Mutating a minibinder against a Haloarcula DUF7344 protein

The target is the DUF7344 domain-containing protein from Haloarcula sp. K1.

Target sequence: MPEFHADEWSQTIIDYLTDADDRTASLDALIEHIIDQETNAVAPDRETVTYEVVHACLPTLAESGVVTFDERTETITYRPPPAR

Starting binder sequence: SNKVIKEFVRYLKKQHAKFYPGKKLLNRTFSRMGNKVINAKTDKEMRKAIRKLHKVVGTKEFFKQLRKWSKEQGFSEEETQRLAKLFEDIFAEN

This is the structural model for those sequences.
Amino acid sequence: MPEFHADEWSQTIIDYLTDADDRTASLDALIEHIIDQETNAVAPDRETVTYEVVHACLPTLAESGVVTFDERTETITYRPPPAR
Amino acid sequence: SNKVIKEFVRYLKKQHAKFYPGKKLLNRTFSRMGNKVINAKTDKEMRKAIRKLHKVVGTKEFFKQLRKWSKEQGFSEEETQRLAKLFEDIFAEN
């Protein structure tokens, strides 16, 4: 079985947010972007992408301080890395 | 059978909610994935939905839950192994 693409989607998330107005996007827009970026013949379905993004990608990015994820509004905001 | 598969998926939905209490979005997403198995109209659709569910559950946890559920249902070891083999065959499909 192929591995989940969580690391690739994490970079896609960062790229999308850094280009977005106010560095903010809804979860729905982010999932649609990930799906639209997939070019291989075995593109993952929306629920699988949503599950992995919510379960793995966003918690990892939030723990490292790269994003904030507000589950109530389903909104993600890019945070610049903290200063040294 | 399809009926047994669907009953197991209902069990998985319940187990997911117990494992992730308060994770509303995650539980809702998992429930939707499970419902694609339960509400599937064809065997092909059901097997495809099972493979997607397997991807997010993982092989180790999937079979751990299957054996736990089978024991609770009173299935014999032979019945449990037949069911495990059925899922292994589904997972091996592309």
């Amino acid at each position: 079985m192929p591995e989940f693409h969580a690391d690739e989607w994490s970079q896609t998330i960062i790229d999308y947010l850094t280009d977005a107005d106010d560095r903010t996007a809804s979860l729905d827009a982010l999932i649609e972007h990930i799906i639209d970026q997939e070019t291989n013949a075995v593109a993952p379905d929306r629920e699988t992408v949503t599950y992995e993004v919510v379960h793995a990608c966003l918690p990892t990015l939030a723990e490292s301080g790269v994003v904030t994820f507000d589950e109530r509004t389903e909104t993600i905001t890019y945070r610049p890395p903290p200063a040294r | 059978s399809n009926k047994v598969i669907k009953e197991f998926v209902r069990y998985l939905k319940k187990q997911h909610a117990k494992f992730y209490p308060g994770k509303k979005l995650l539980n809702r997403t998992f429930s939707r994935m499970g419902n694609k198995v339960i509400n599937a109209k064809t065997d092909k659709e059901m097997r495809k939905a099972i493979r997607k569910l397997h991807k997010v559950v993982g092989t180790k946890e999937f079979f751990k839950q299957l054996r736990k559920w089978s024991k609770e249902q009173g299935f014999s070891e032979e019945e449990t192994q037949r069911l495990a083999k059925l899922f292994e065959d589904i997972f091996a499909e592309n």

All structures here, and every gain, loss or tie in binding, are computed rather than measured.

The first mutant changes the binder's Q to A at position 15 and K to E at position 24, and its predicted binding is on par with the start. Neither position holds a steady contact with the target before or after, which probably explains why even a charge reversal passes unnoticed. The starting design remains the current lead.

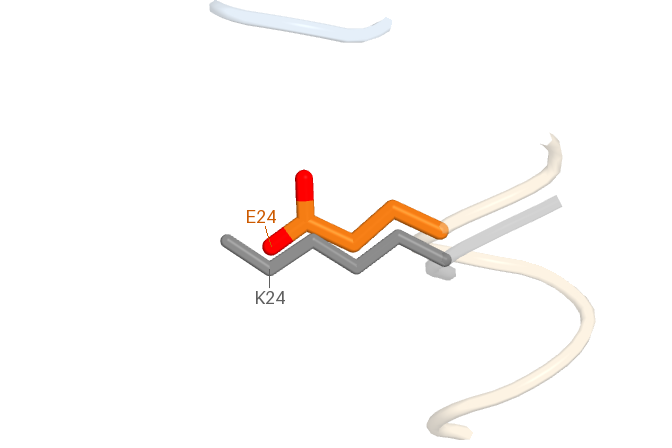
K to E at position 24, old side chain gray and new orange, with no target residue (blue in other close-ups) near enough to draw. These views use one predicted model apiece and draw its polar contacts as dashes; only those that persist from model to model count as bonds in the text.

Due to Y to N at position 20 and L to F at position 25, the modelled interaction is badly undermined. The binder's Y20, in a loop, hydrogen-bonds to the target's H55, while L25 on helix 2 rests against target L27, V54 and E74. The mutant cannot be placed reliably; asparagine may be too short, or phenylalanine too bulky.

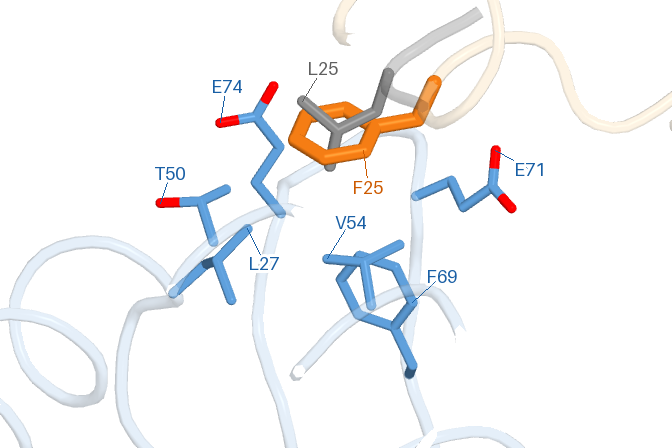
L to F at position 25, near target L27, V54, F69 and E74.

V to F at position 56 with F to N at position 91 makes for a far worse predicted binder. V56, on helix 3, fits against the target's T48 and Y51, where a ring may not have room. F91 has no lasting target contact, but losing it could disturb the binder's fold. No convincing complex emerges.

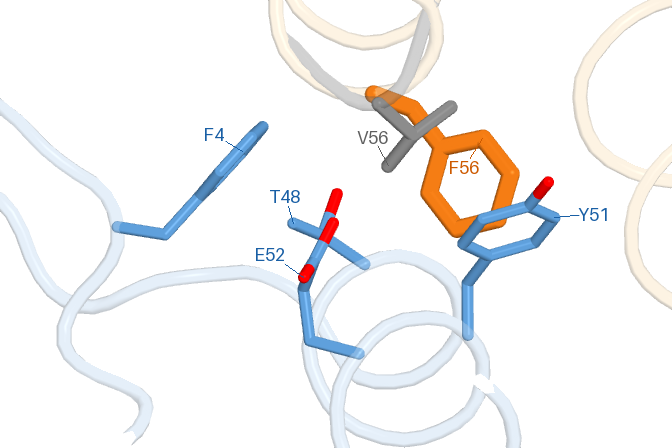
V to F at position 56, overlaid on the earlier pose, with target F4, T48, Y51 and E52.

With L to M at position 25 and K to L at position 55, the binder is expected to grip far worse. K55 only grazes the target's T48 and E52, though its charge may suit this acidic surface, and methionine may fill L25's place less snugly. The mutant's placement is too uncertain to say which matters.

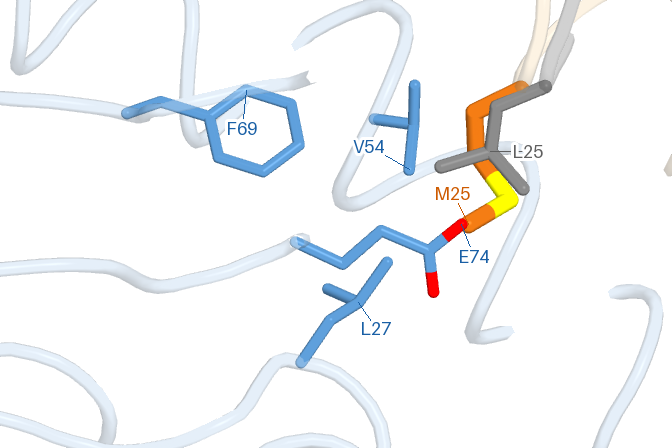
L to M at position 25, with target L27, V54, F69 and E74.

After T to I at position 29 and K to I at position 68, predicted binding is far better than the current lead's. On helix 2, T29 lies against target E47, T50 and Y51; I29 keeps T50 and Y51 but trades E47 for V54, and the binder's M33 now also reaches Y51. Position 68 makes no steady target contact either way. Replacing a hydroxyl with hydrocarbon beside an aromatic ring and a valine is the likelier cause, although neither mutation is tested alone. This mutant becomes the current lead.

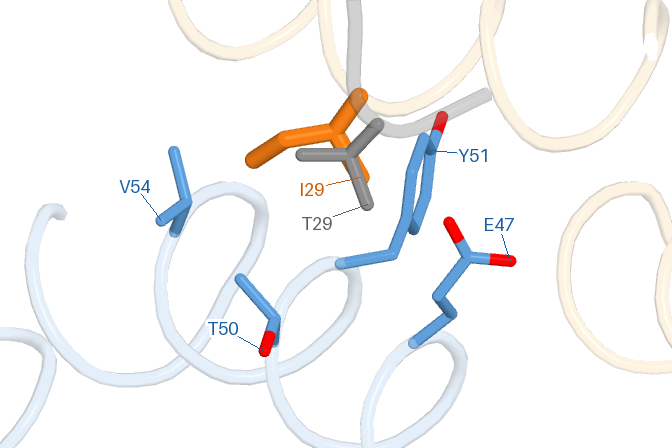
T to I at position 29, with target E47, T50, Y51 and V54.

L to I at position 26 and V to L at position 56 severely weaken the computed interaction. L26 nestles among the target's Y51, V54 and H55, and V56 also meets Y51. These conservative swaps leave no well-defined binding mode, suggesting that shape matters here as well as hydrophobicity.

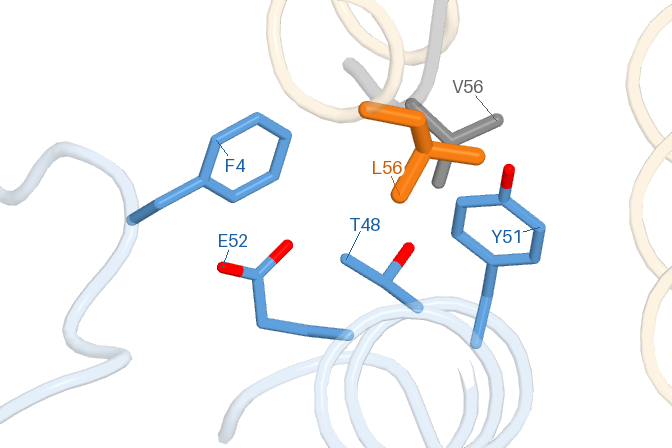
V to L at position 56, with target F4, T48, Y51 and E52.

L to N at position 25 with I to T at position 29 gives a much poorer binder in the model. In the current lead, L25 touches target V54, F69 and E74, and I29 shares V54. Making both polar presumably strips that patch of its nonpolar cover, and the docking becomes unreliable.

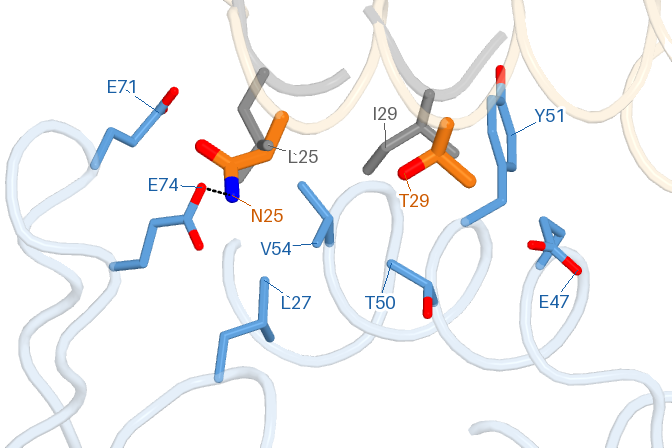
L to N at position 25 and I to T at position 29, near target T50, Y51, V54 and E74.

With M to N at position 33 and K to Y at position 52, the predicted grip is far weaker. M33 lies along target E47 and Y51, and K52 against target D45. The new contacts are unresolved, but the mutant gives up both nonpolar reach and a positive charge beside a carboxylate.

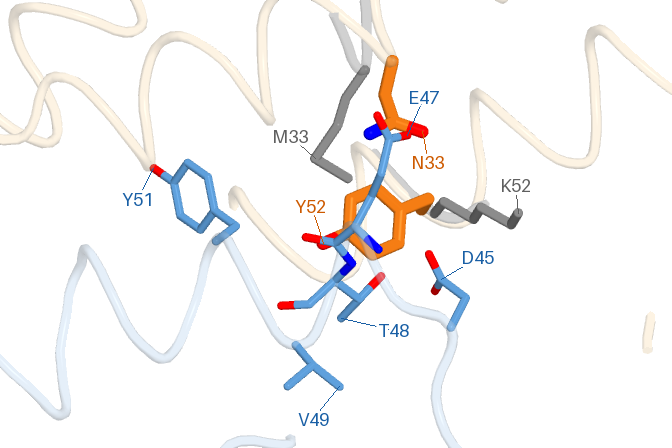
M to N at position 33 and K to Y at position 52, overlaid on the earlier pose, near target D45, E47 and Y51.

Computed binding after H to N at position 16 and L to R at position 26 falls far below the current lead's. H16, on helix 1, leans on the target's Y51 and hydrogen-bonds to it. Asparagine may miss that bond, and arginine would push a charge into L26's largely nonpolar niche. No trustworthy arrangement results.

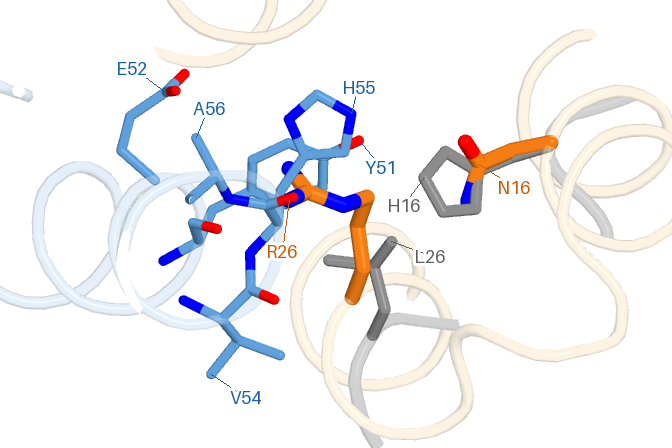
H to N at position 16 and L to R at position 26, overlaid on the earlier pose, near target Y51, V54 and H55.

Owing to L to M at position 26 and R to S at position 28, the predicted interaction suffers greatly. The current lead's R28 forms a salt bridge with target E74, which serine cannot make, and methionine lacks leucine's branched shape. Either could explain why the mutant finds no clear position.

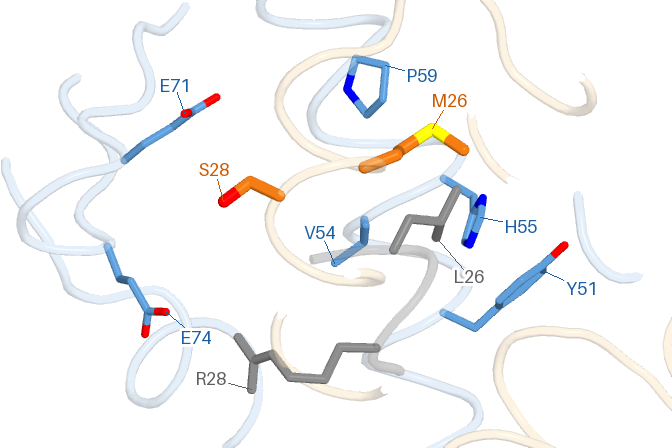
L to M at position 26 and R to S at position 28, near target Y51, V54, H55 and E74.

I to S at position 29 with R to V at position 32 makes for a far worse modelled binder. Its orientation on the target is uncertain. Since R32 has no persistent target partner, suspicion falls on the small, polar serine, unlikely to cover target T50, Y51 and V54 as isoleucine does.

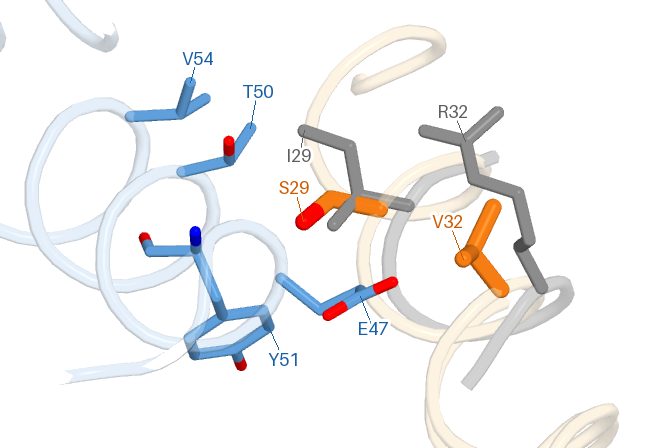
I to S at position 29 and R to V at position 32, with target E47, T50, Y51 and V54.

With L to F at position 26 and F to M at position 30, the binder is predicted to hold on much less well. Both original residues press on the target's Y51. Moving the aromatic ring by a helical turn may crowd one spot and underfill the other, though there is no dependable complex to confirm it.

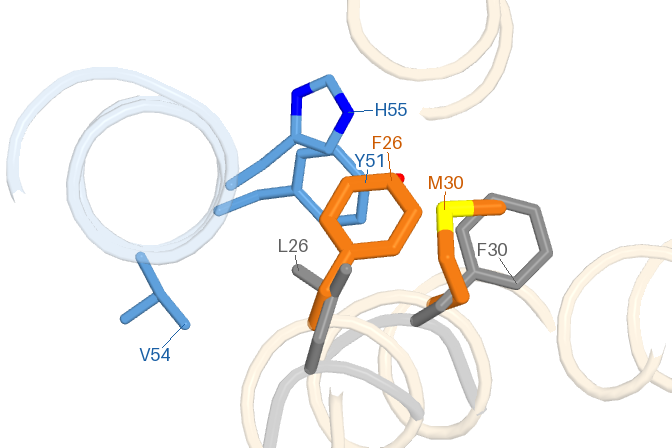
L to F at position 26 and F to M at position 30, overlaid on the earlier pose, with target Y51, V54 and H55.

After F to L at position 30 and V to T at position 57, expected binding is far worse than the current lead's. Again the F30 ring is removed from beside target Y51, and again the binder fails to settle. That points toward F30, although V57, without steady target contact, might support the fold.

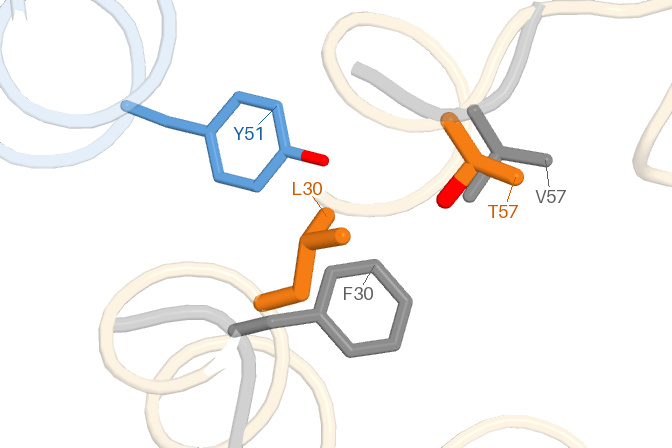
F to L at position 30 and V to T at position 57, overlaid on the earlier pose, with target Y51.

Due to F to Y at position 19 and K to M at position 36, the modelled interaction is reinforced. M36 still lies against target E47 but loses lysine's salt bridge to it, while the binder's K55 gains one to target D45. Position 19 has no steady target contact before or after. The rearranged charge pairing may help, but the contacts do not single out either mutation. Both are carried into the current lead.

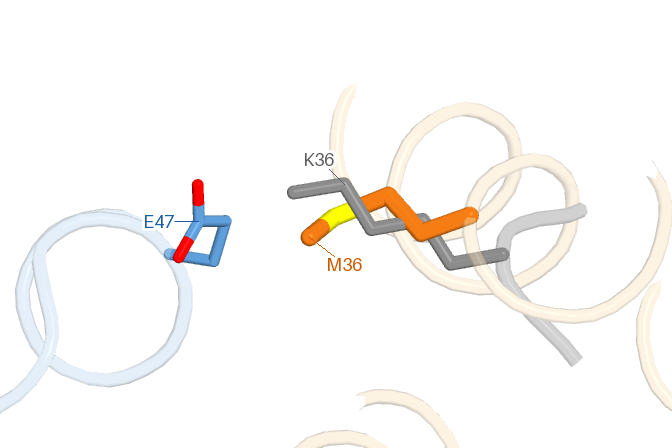
K to M at position 36, with target E47.

L to H at position 25 with R to K at position 28 yields a far weaker predicted binder, with no reliable placement. Histidine brings polarity to the target's V54 and F69, and lysine, though still positive, may not reproduce arginine's bridge to target E74.

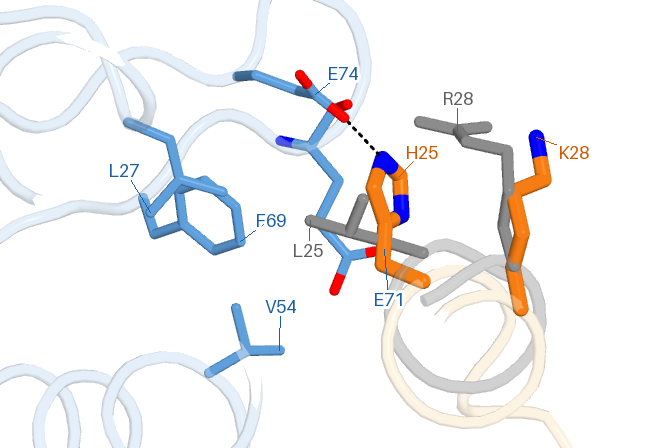
L to H at position 25 and R to K at position 28, near target V54, F69 and E74.

With M to Q at position 33 and K to D at position 52, the computed grip is far worse. In the current lead, K52 touches target D45 and forms a salt bridge with E47, so aspartate would probably be repelled. Glutamine also puts an amide where M33 meets target Y51. The mutant's own contacts are undetermined.

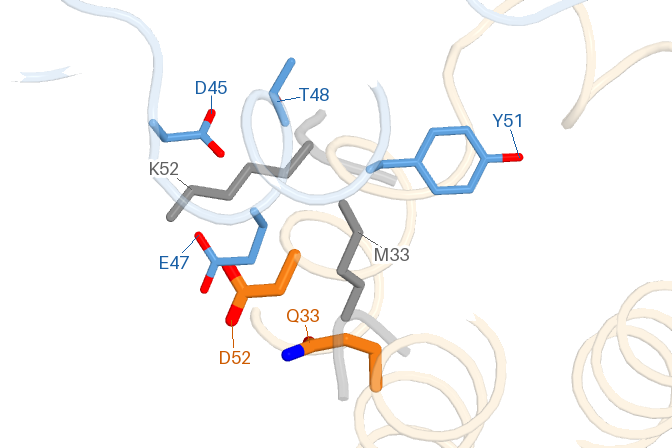
M to Q at position 33 and K to D at position 52, with target D45, E47, T48 and Y51.

Predicted binding after Y to M at position 20 and R to N at position 28 is far below the current lead's. M20 only brushes target Y51 and H55, losing tyrosine's hydrogen bond to H55, and N28 gives up the salt bridge to target E74. Both losses plausibly contribute.

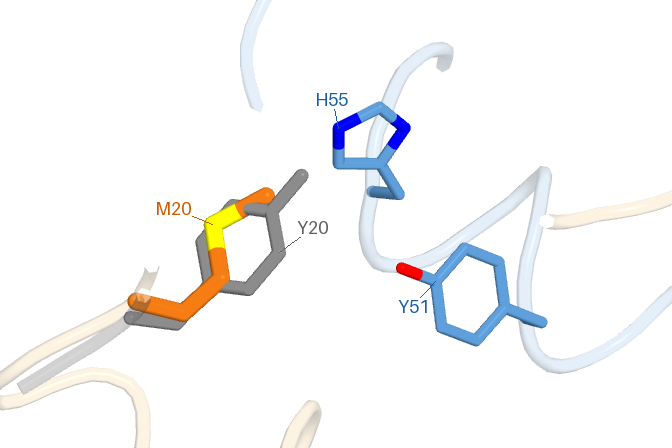
Y to M at position 20, with target Y51 and H55.

K to R at position 14 and L to E at position 86 leave the modelled interaction essentially undisturbed. Neither position engages the target steadily in either form, and the current lead is kept.

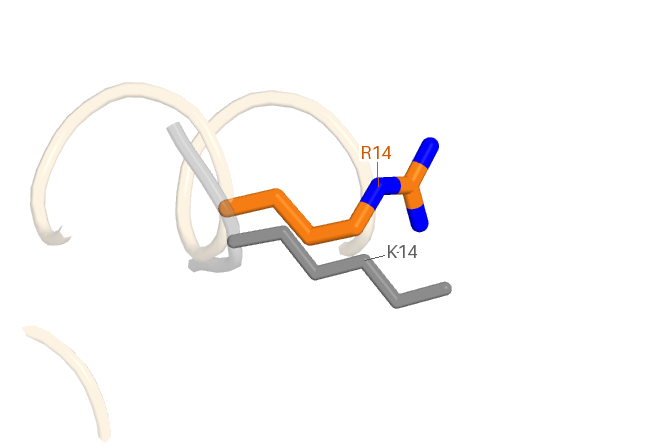
K to R at position 14, with no target residue near enough to draw.

The best design therefore carries F to Y at position 19, T to I at position 29, K to M at position 36 and K to I at position 68. It is predicted to bind far better than the start, with a confidently modelled interface.

Final binder sequence: SNKVIKEFVRYLKKQHAKYYPGKKLLNRIFSRMGNMVINAKTDKEMRKAIRKLHKVVGTKEFFKQLRIWSKEQGFSEEETQRLAKLFEDIFAEN

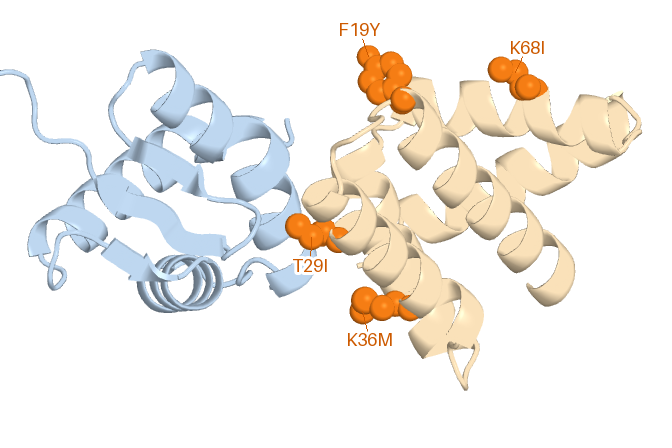
The final complex, target pale blue and binder pale orange, with side chains that differ from the start as orange spheres.

The predictions favor a closely fitted nonpolar face around the target's Y51 and V54, supplied by the binder's L25, L26, I29, F30 and M33 on helix 2 and V56 on helix 3. Around it they favor hydrogen-bonding rings, H16 for target Y51 and Y20 for target H55, and positive side chains facing the target's acids: R28 for E74, K52 for E47 and K55 for D45. Position 36 can meet E47 with an uncharged methionine.

They disfavor polar residues in the nonpolar face, even modest reshaping at positions 25, 26, 30 and 56, an acid at position 52, and loss of Y20 or R28. Because the mutations come in pairs, each of these single-position preferences remains an inference.